Interviewer: The target is a DUF3227 domain-containing protein from a Candidatus Bathyarchaeota archaeon: MDEFERLLLKTIDETLRYTFGDVTTQAIYDYLEKKSCPISEIPRKLNTFSIELRMILGTGRRQILGSAAILEKTILKKLCLKLGIEFNEKGPVVFSDYIKKLREVYNHGKVRKF

The starting antibody Fv is: VH: EVQLQESGPSLVKPSQTLSLTCSVTGDSITGNFWSWIRKFPGNKLEYMGYINFNGSAYYHPSLKSRISITRDTSKNQYYLQLNSVTTEDTATYYCARYRVRYWGQGTSVTVSS VL: DIVLTQSPATLSVTPGDSVSLSCRASQSGMLDIHWYQQKSHESPRLLIKYNSELVSGIPSRFSGSGSGTDFTLSINSVETEDFGMYFCQQDDYYLTTFGGGTKLEIK

Structure prediction before any mutation:
């Protein structure tokens, strides 16, 4: 697991725990593991993560475009903040595409291994 | 091998601005993240903040109103300014590459009348 | 902020003893804990990164372990050069915090 993937996982974990608390977050991880998306594989299975998160959280019909979409946007904003990059409202709509863009910026910045 | 060297005054009066320089050799400050860390009397460490590869700086919330981290890429140096110092800012100040494996030697700063 | 509590504050041992230094986090999560040694008049020296990864060039008598909120630095058979201060760090970019330290001293 490279350092960008560690940052991504840490940011996902922080966001889940802040939003749902520890018990529910663990239940989400247990569910994802059953879907062949264990925690360690999330950075390489972002489309699966995004799909299964929507299955767990439902699609909310009223004021929320889907709790998963809001959560993903929160993750992206936190990543941008930690990396020192402005969050682009006009950036990629698909979560995995935005993460790929952030990885490219990270690599260009030569953030070096410890 | 990366080397960092702090420089600046060893004595600053209360209410003044503390200004320190970190000179970096063996790596470019236009990559990675570059940090300031301080160690208080009694061996307590505080992470102060960093400047990233884009030149954007981010600070620990407790210091946000008083701290500024800047750089000069042509000199491969980055800087700490800490405004309105008090005796509680007396510490050894370290510069470090963010993953803190590469630390400067530290510079002792006393804030006293 | 994540507060790291190191215990004990001081640990007095004889060379050859095996010891464990505790670092406890105020919040659980996917914490990245690094361990440093600082001897008198020296800069901190990284020993363990990412909870348990031994840094190249560090003696194998040092090891790190833990998860959740409880993290440990272990020294198997302390040597005389091991006396000094030990700090844990949780790595969270500009939100990074350090523990209060454990002093390892000769008995």
């Amino acid at each position: 697991m490279d350092e960008f993937e560690r940052l991504l996982l840490k940011t996902i974990d922080e966001t889940l725990r802040y939003t749902f608390g520890d018990v529910t977050t663990q239940a989400i991880y247990d569910y994802l593991e059953k879907k062949s998306c264990p925690i360690s594989e999330i950075p390489r299975k972002l489309n699966t993560f995004s799909i299964e998160l929507r299955m767990i959280l439902g699609t909310g019909r009223r004021q929320i475009l889907g709790s998963a979409a809001i959560l993903e946007k929160t993750i992206l904003k936190k990543l941008c903040l930690k990396l020192g990059i402005e969050f682009n409202e006009k950036g990629p709509v698909v979560f995995s595409d935005y993460i790929k863009k952030l990885r490219e910026v990270y690599n260009h910045g030569k953030v070096r291994k410890f | 091998e990366v080397q960092l060297q702090e420089s600046g005054p060893s004595l600053v009066k209360p209410s003044q601005t503390l200004s320190l320089t970190c000179s970096v050799t063996g790596d470019s400050i236009t990559g990675n993240f570059w940090s300031w860390i301080r160690k208080f009397p009694g061996n307590k460490l505080e992470y102060m903040g960093y400047i990233n590869f884009n030149g954007s700086a981010y600070y620990h919330p407790s210091l946000k109103s008083r701290i500024s981290i800047t750089r000069d890429t042509s000199k491969n140096q980055y800087y700490l300014q800490l405004n309105s110092v008090t005796t509680e800012d007396t510490a050894t100040y370290y510069c470090a590459r963010y993953r803190v494996r590469y630390w400067g030697q530290g510079t002792s700063v006393t804030v006293s009348s | 902020d994540i507060v790291l509590t190191q215990s004990p504050a001081t640990l007095s041992v004889t060379p050859g003893d095996s010891v464990s230094l505790s670092c406890r986090a105020s919040q659980s999560g996917m914490l990245d804990i690094h361990w440093y040694q600082q001897k008198s008049h020296e800069s901190p020296r990284l020993l363990i990164k990412y909870n348990s990864e031994l840094v190249s060039g560090i003696p194998s008598r040092f090891s790190g372990s833990g998860s959740g909120t409880d993290f440990t630095l272990s020294i198997n058979s302390v040597e005389t050069e091991d006396f000094g201060m030990y700090f844990c760090q949780q790595d969270d970019y500009y939100l990074t915090t350090f523990g209060g330290g454990t002093k390892l001293e000769i008995k």

Where does it sit?

Designer: The heavy chain (HC) covers L81 to G84 and V105 to V111. The light chain (LC) meets the helix from E3 to E14, and both flank the terminal F114. Numbering is sequential along each chain, and residues without HC or LC are the target's. All structures and binding effects here come from computation, not measurement.

Interviewer: Take LC M30->D + LC Y94->F. The methionine lies against L9 and D13, the tyrosine against L81.

Designer: Predicted affinity is much lower, and no reliable pose emerges. Aspartate may clash electrostatically with D13, though the lost tyrosine hydroxyl could also matter.

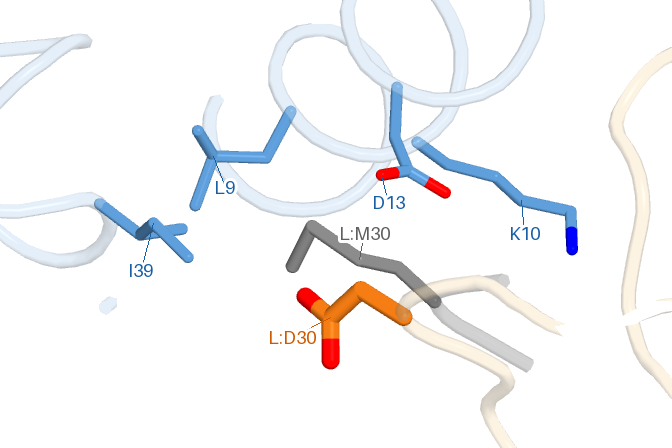
LC M30->D on the earlier pose near L9, K10 and D13, with the old side chain gray, the new orange and target residues blue. The close-ups each come from a single predicted structure, whose polar contacts are dashed; only those that persist from model to model count as bonds in the text.

Interviewer: HC N32->G + HC R97->S? The asparagine touches V111 and bonds backbone to backbone with G109; the arginine grazes K113.

Designer: This is expected to help, and becomes the working design. Glycine keeps the G109 bond, the serine has no steady contact, and HC Y98 reaches R112. Smaller residues may accommodate the target's tail more easily.

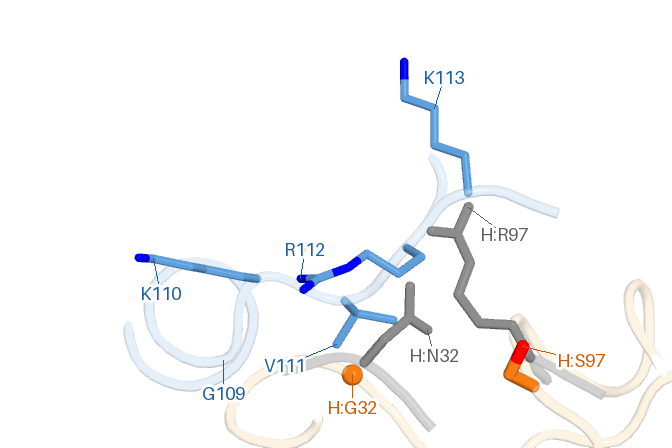
HC N32->G + HC R97->S beside G109 to K113.

Interviewer: LC L31->E + LC Y94->S? The leucine skims R6 and K10; the tyrosine rests on K82.

Designer: Predicted affinity falls sharply, leaving no trustworthy pose. Serine probably sacrifices useful ring packing, but the glutamate may contribute.

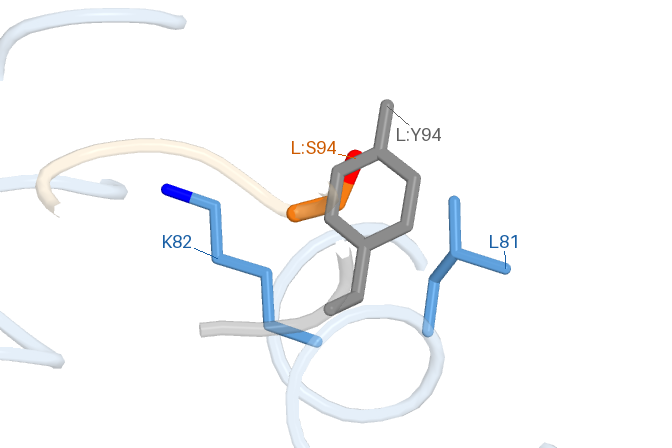
LC Y94->S on the earlier pose near L81 and K82.

Interviewer: HC G32->N + HC S56->G? The glycine bonds to G109, and the serine brushes G84.

Designer: The pair is expected to hurt. Asparagine meets R112 instead of bonding to G109, HC F53 also loses G109, and the new glycine has no stable contact. A side chain at HC 32 may shift the loop.

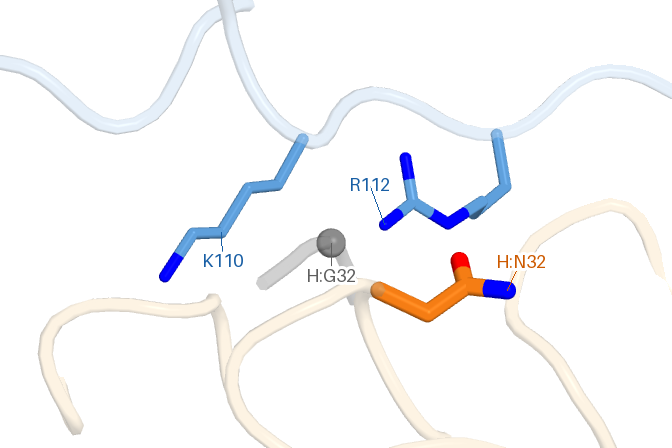
HC G32->N near K110 and R112, with the old binder laid onto the new pose.

Interviewer: HC G31->S + HC R99->N + LC M30->I? The glycine skirts G109, the arginine pairs with E3 and touches F114, and the methionine lines the helix around K10.

Designer: Predicted affinity is lower. Serine bonds to the G109 backbone and isoleucine keeps most helix contacts, but asparagine loses the E3 salt bridge and scarcely reaches F114. Those losses are a plausible cause.

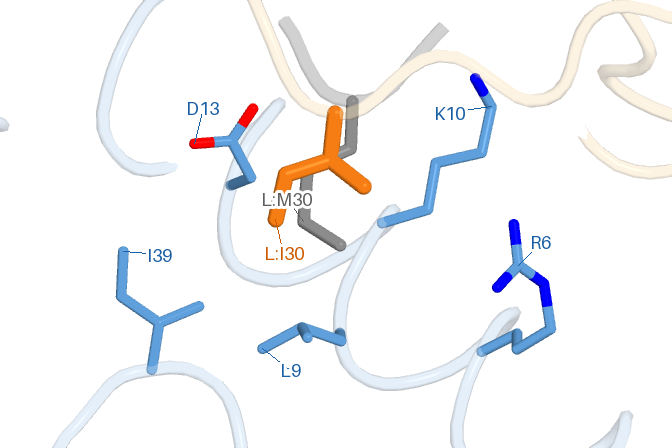
LC M30->I beside R6, L9, K10 and D13.

Interviewer: HC R101->E + LC S28->E? The arginine lies on F114; the serine hydrogen-bonds to D22.

Designer: They are expected to hurt badly. HC E101 still touches F114, but LC E28 faces the acidic D22, probably trading a hydrogen bond for repulsion.

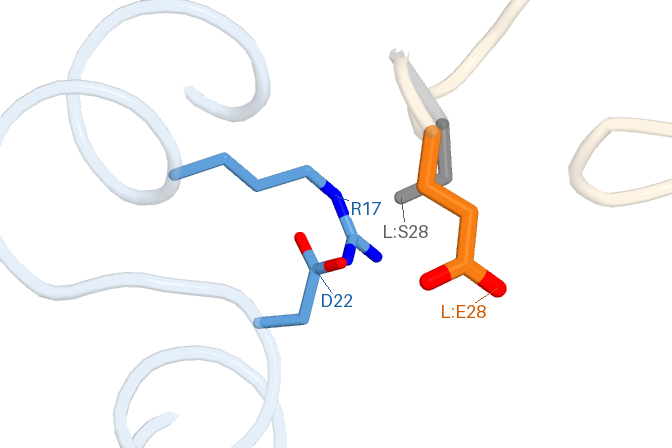
LC S28->E near R17 and D22.

Interviewer: HC G31->P + LC D92->Y? The glycine lies near K110; the aspartate pairs with K82 but sits close to E14.

Designer: Predicted affinity is far lower. Proline meets K110, and tyrosine hydrogen-bonds to D13 and the E14 backbone. These gains apparently cannot offset losing the K82 salt bridge, constraining the HC loop, or both.

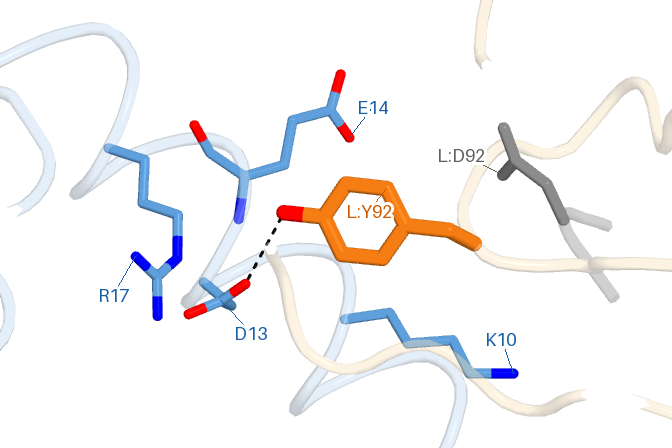
LC D92->Y near K10, D13 and E14, with the old binder laid onto the new pose.

Interviewer: HC F33->Y + LC Y93->G? The phenylalanine covers L83 and V111, the tyrosine L7 and K82.

Designer: Together they are expected to hurt. HC Y33 bonds to the L83 backbone, but glycine leaves L7 and K82 largely uncovered, and LC D92 loses its salt bridge. The missing ring is the likelier cause.

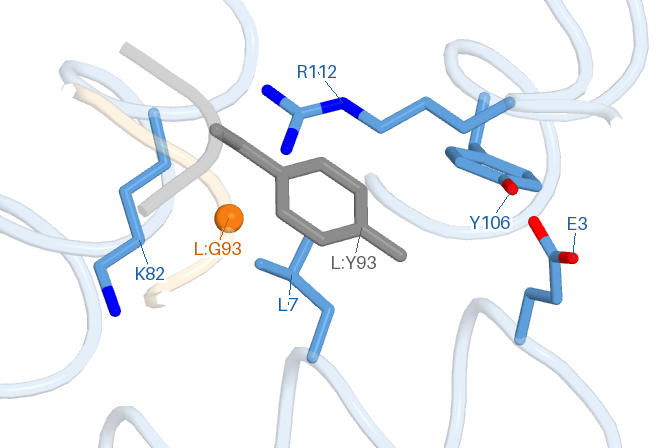
LC Y93->G near L7 and K82.

Interviewer: HC F53->W + HC Y58->R? The phenylalanine contacts V105, G109 and V111; the tyrosine contacts L81.

Designer: Predicted affinity is higher, so both enter the working design. Tryptophan adds L83, arginine retains L81, and LC K49 gains a bond to the F114 backbone. The larger ring may fill this hydrophobic patch better.

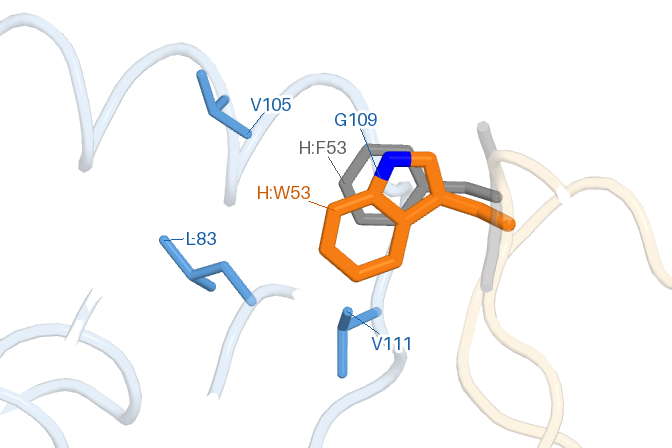
HC F53->W among L83, V105, G109 and V111.

Interviewer: HC S97->R + HC Y98->Q + LC M30->I? The serine has no steady partner, the tyrosine touches R112, and the methionine sits on L9 and D13.

Designer: This variant is expected to help and is carried forward. Neither new HC residue holds a steady contact. Isoleucine adds packing on K10, and HC R58 bonds to the L81 backbone. Better helix packing may contribute, though this isoleucine also appears in an earlier unfavorable variant.

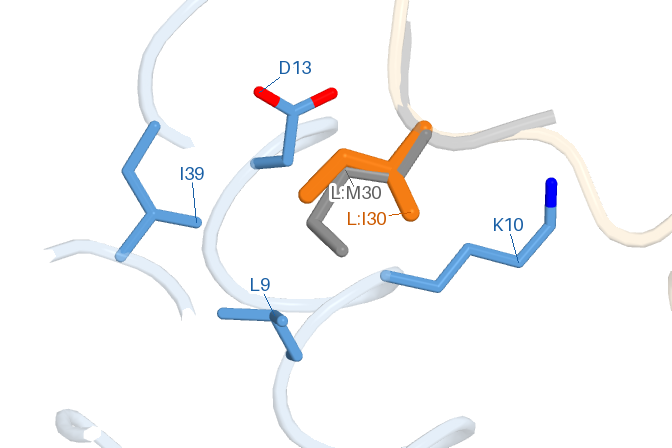
LC M30->I against L9, K10 and D13.

Interviewer: HC S28->M + LC D91->W? The serine makes no lasting contact, and the aspartate just reaches K10.

Designer: Predicted affinity is lower. Methionine only grazes R112 and tryptophan K10, while LC I30 loses its backbone bond to K10. The added bulk may disturb the neighboring LC loop.

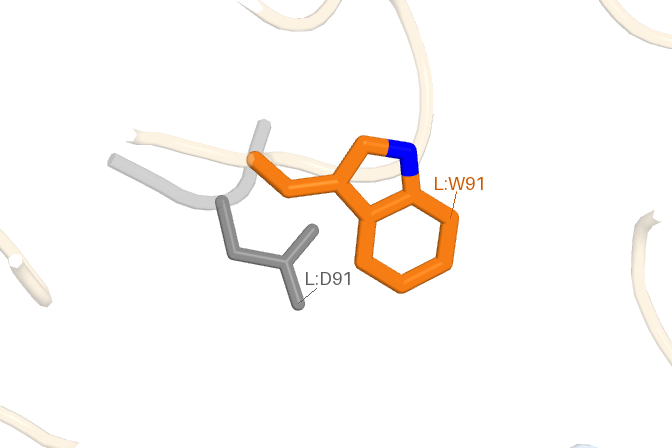
LC D91->W, with no target residue close enough to draw.

Interviewer: LC G29->S + LC I30->R? The glycine skims D13 and R17; the isoleucine rests on L9, K10 and D13.

Designer: A large drop in affinity is predicted, with no dependable pose. Like aspartate earlier, arginine puts charge where a hydrophobic side chain seems to fit. Serine could also crowd the loop.

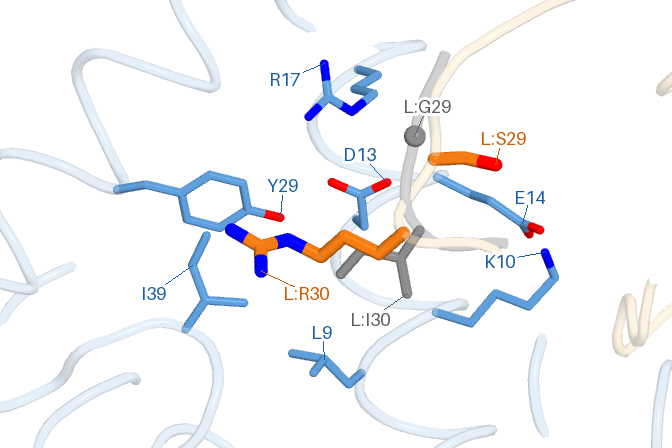
LC G29->S + LC I30->R on the earlier pose near L9, K10, D13 and R17.

Interviewer: HC G32->H + LC Y94->W? The glycine bonds to G109; the tyrosine covers L81 and K82.

Designer: Expect these to hurt considerably. Histidine gives up G109 for R112, as asparagine does. Tryptophan keeps the tyrosine's partners, but HC S56 and HC R58 lose G84. Either larger residue might displace the HC loops.

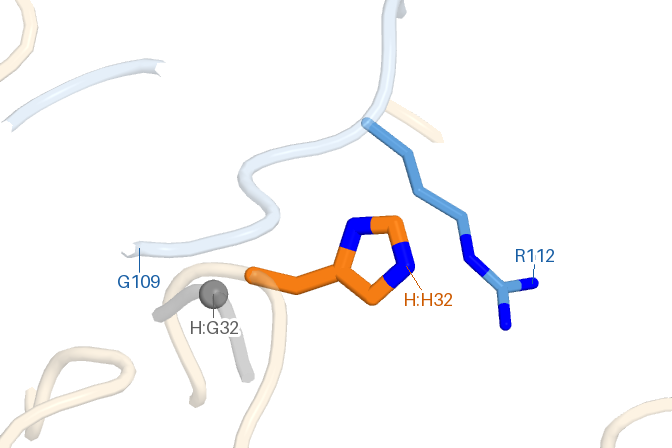
HC G32->H near G109 and R112.

Interviewer: HC F33->Y + HC N54->S? The phenylalanine touches L83; the asparagine has no consistent partner.

Designer: Predicted affinity is higher, and this becomes the working design. Tyrosine bonds to the L83 backbone and packs on L83 and V111, serine brushes G84, and HC Y50 also bonds to L83. The added hydroxyl likely suits this exposed backbone, and this time LC Y93 remains in place.

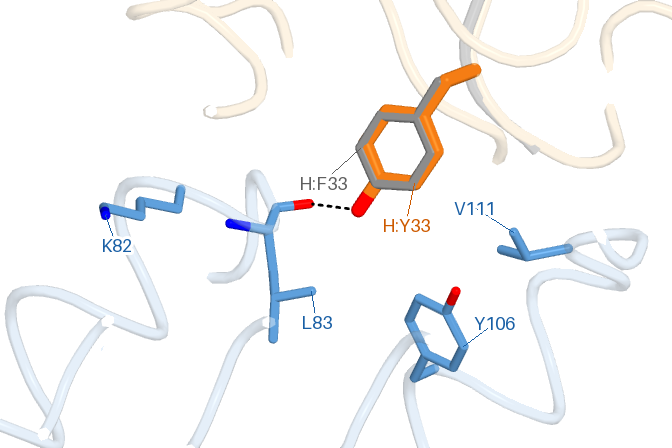
HC F33->Y near K82, L83, Y106 and V111.

Interviewer: HC R58->Y + LC K49->M? The arginine bonds to the L81 backbone, the lysine to that of F114.

Designer: Predicted affinity is much lower. Tyrosine packs on L81 and G84 without that bond, and methionine loses F114. Both polar contacts probably matter; lysine's charge may suit the chain's end.

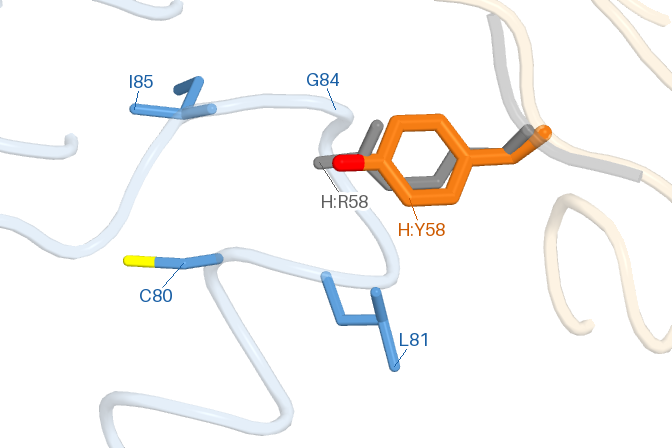
HC R58->Y beside C80, L81, G84 and I85.

Interviewer: HC Y50->P + LC L95->F? The tyrosine bonds to the backbone from K82 to G84; the leucine grazes K82.

Designer: Predicted affinity is about unchanged, so the working design stays. Proline loses those bonds, while phenylalanine packs on K78, L81 and K82. Gain and loss may cancel.

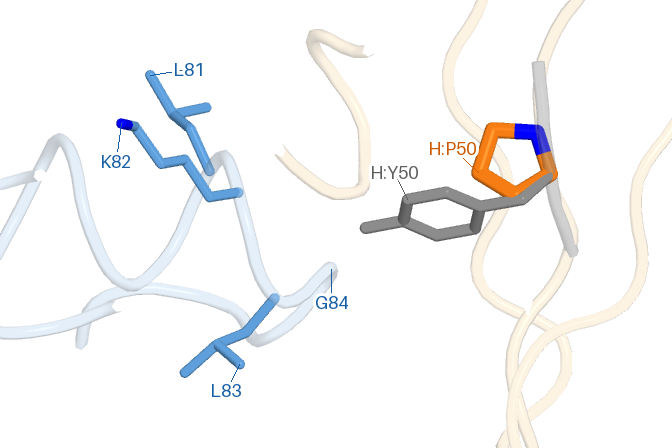
HC Y50->P beside L81 to G84.

Interviewer: Which design comes out best?

Designer: The one carrying HC N32->G + HC F33->Y + HC F53->W + HC N54->S + HC Y58->R + HC Y98->Q + LC M30->I. Its modelled interface is confident, and its predicted affinity is far higher than at the start: VH: EVQLQESGPSLVKPSQTLSLTCSVTGDSITGGYWSWIRKFPGNKLEYMGYINWSGSARYHPSLKSRISITRDTSKNQYYLQLNSVTTEDTATYYCARQRVRYWGQGTSVTVSS VL: DIVLTQSPATLSVTPGDSVSLSCRASQSGILDIHWYQQKSHESPRLLIKYNSELVSGIPSRFSGSGSGTDFTLSINSVETEDFGMYFCQQDDYYLTTFGGGTKLEIK

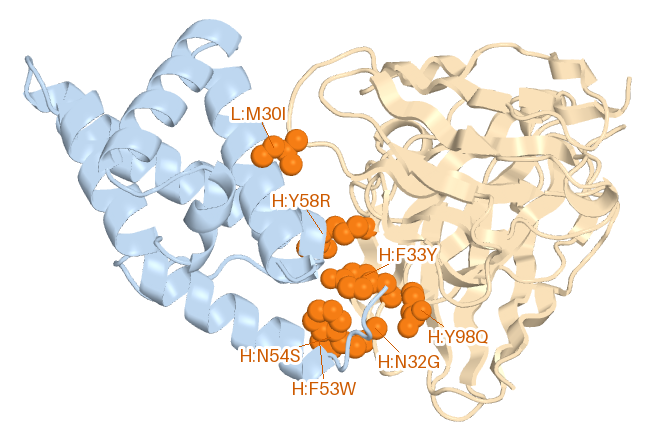
The final complex, with the target pale blue, the binder pale orange and side chains that differ from the start as orange spheres.

Interviewer: What does this target want from a binder?

Designer: Substitutions come in groups, so individual credit is inferred. The predictions favor hydrogen bonds to the backbone from L81 to G84, supplied by HC Y33, HC Y50, HC N52, HC S56 and HC R58. They favor a large aromatic at HC 53 over V105 and V111, and glycine at HC 32 beside G109.

On the LC, they favor a hydrophobic residue at 30 against L9, a small polar one at 28 facing D22, aspartate at 92 for K82, tyrosines at 93 and 94, and lysine at 49 for F114.

They disfavor charge at LC 30, an acid facing D22, bulk at HC 32, and replacing LC Y94, where every variant fares far worse, though always alongside another substitution.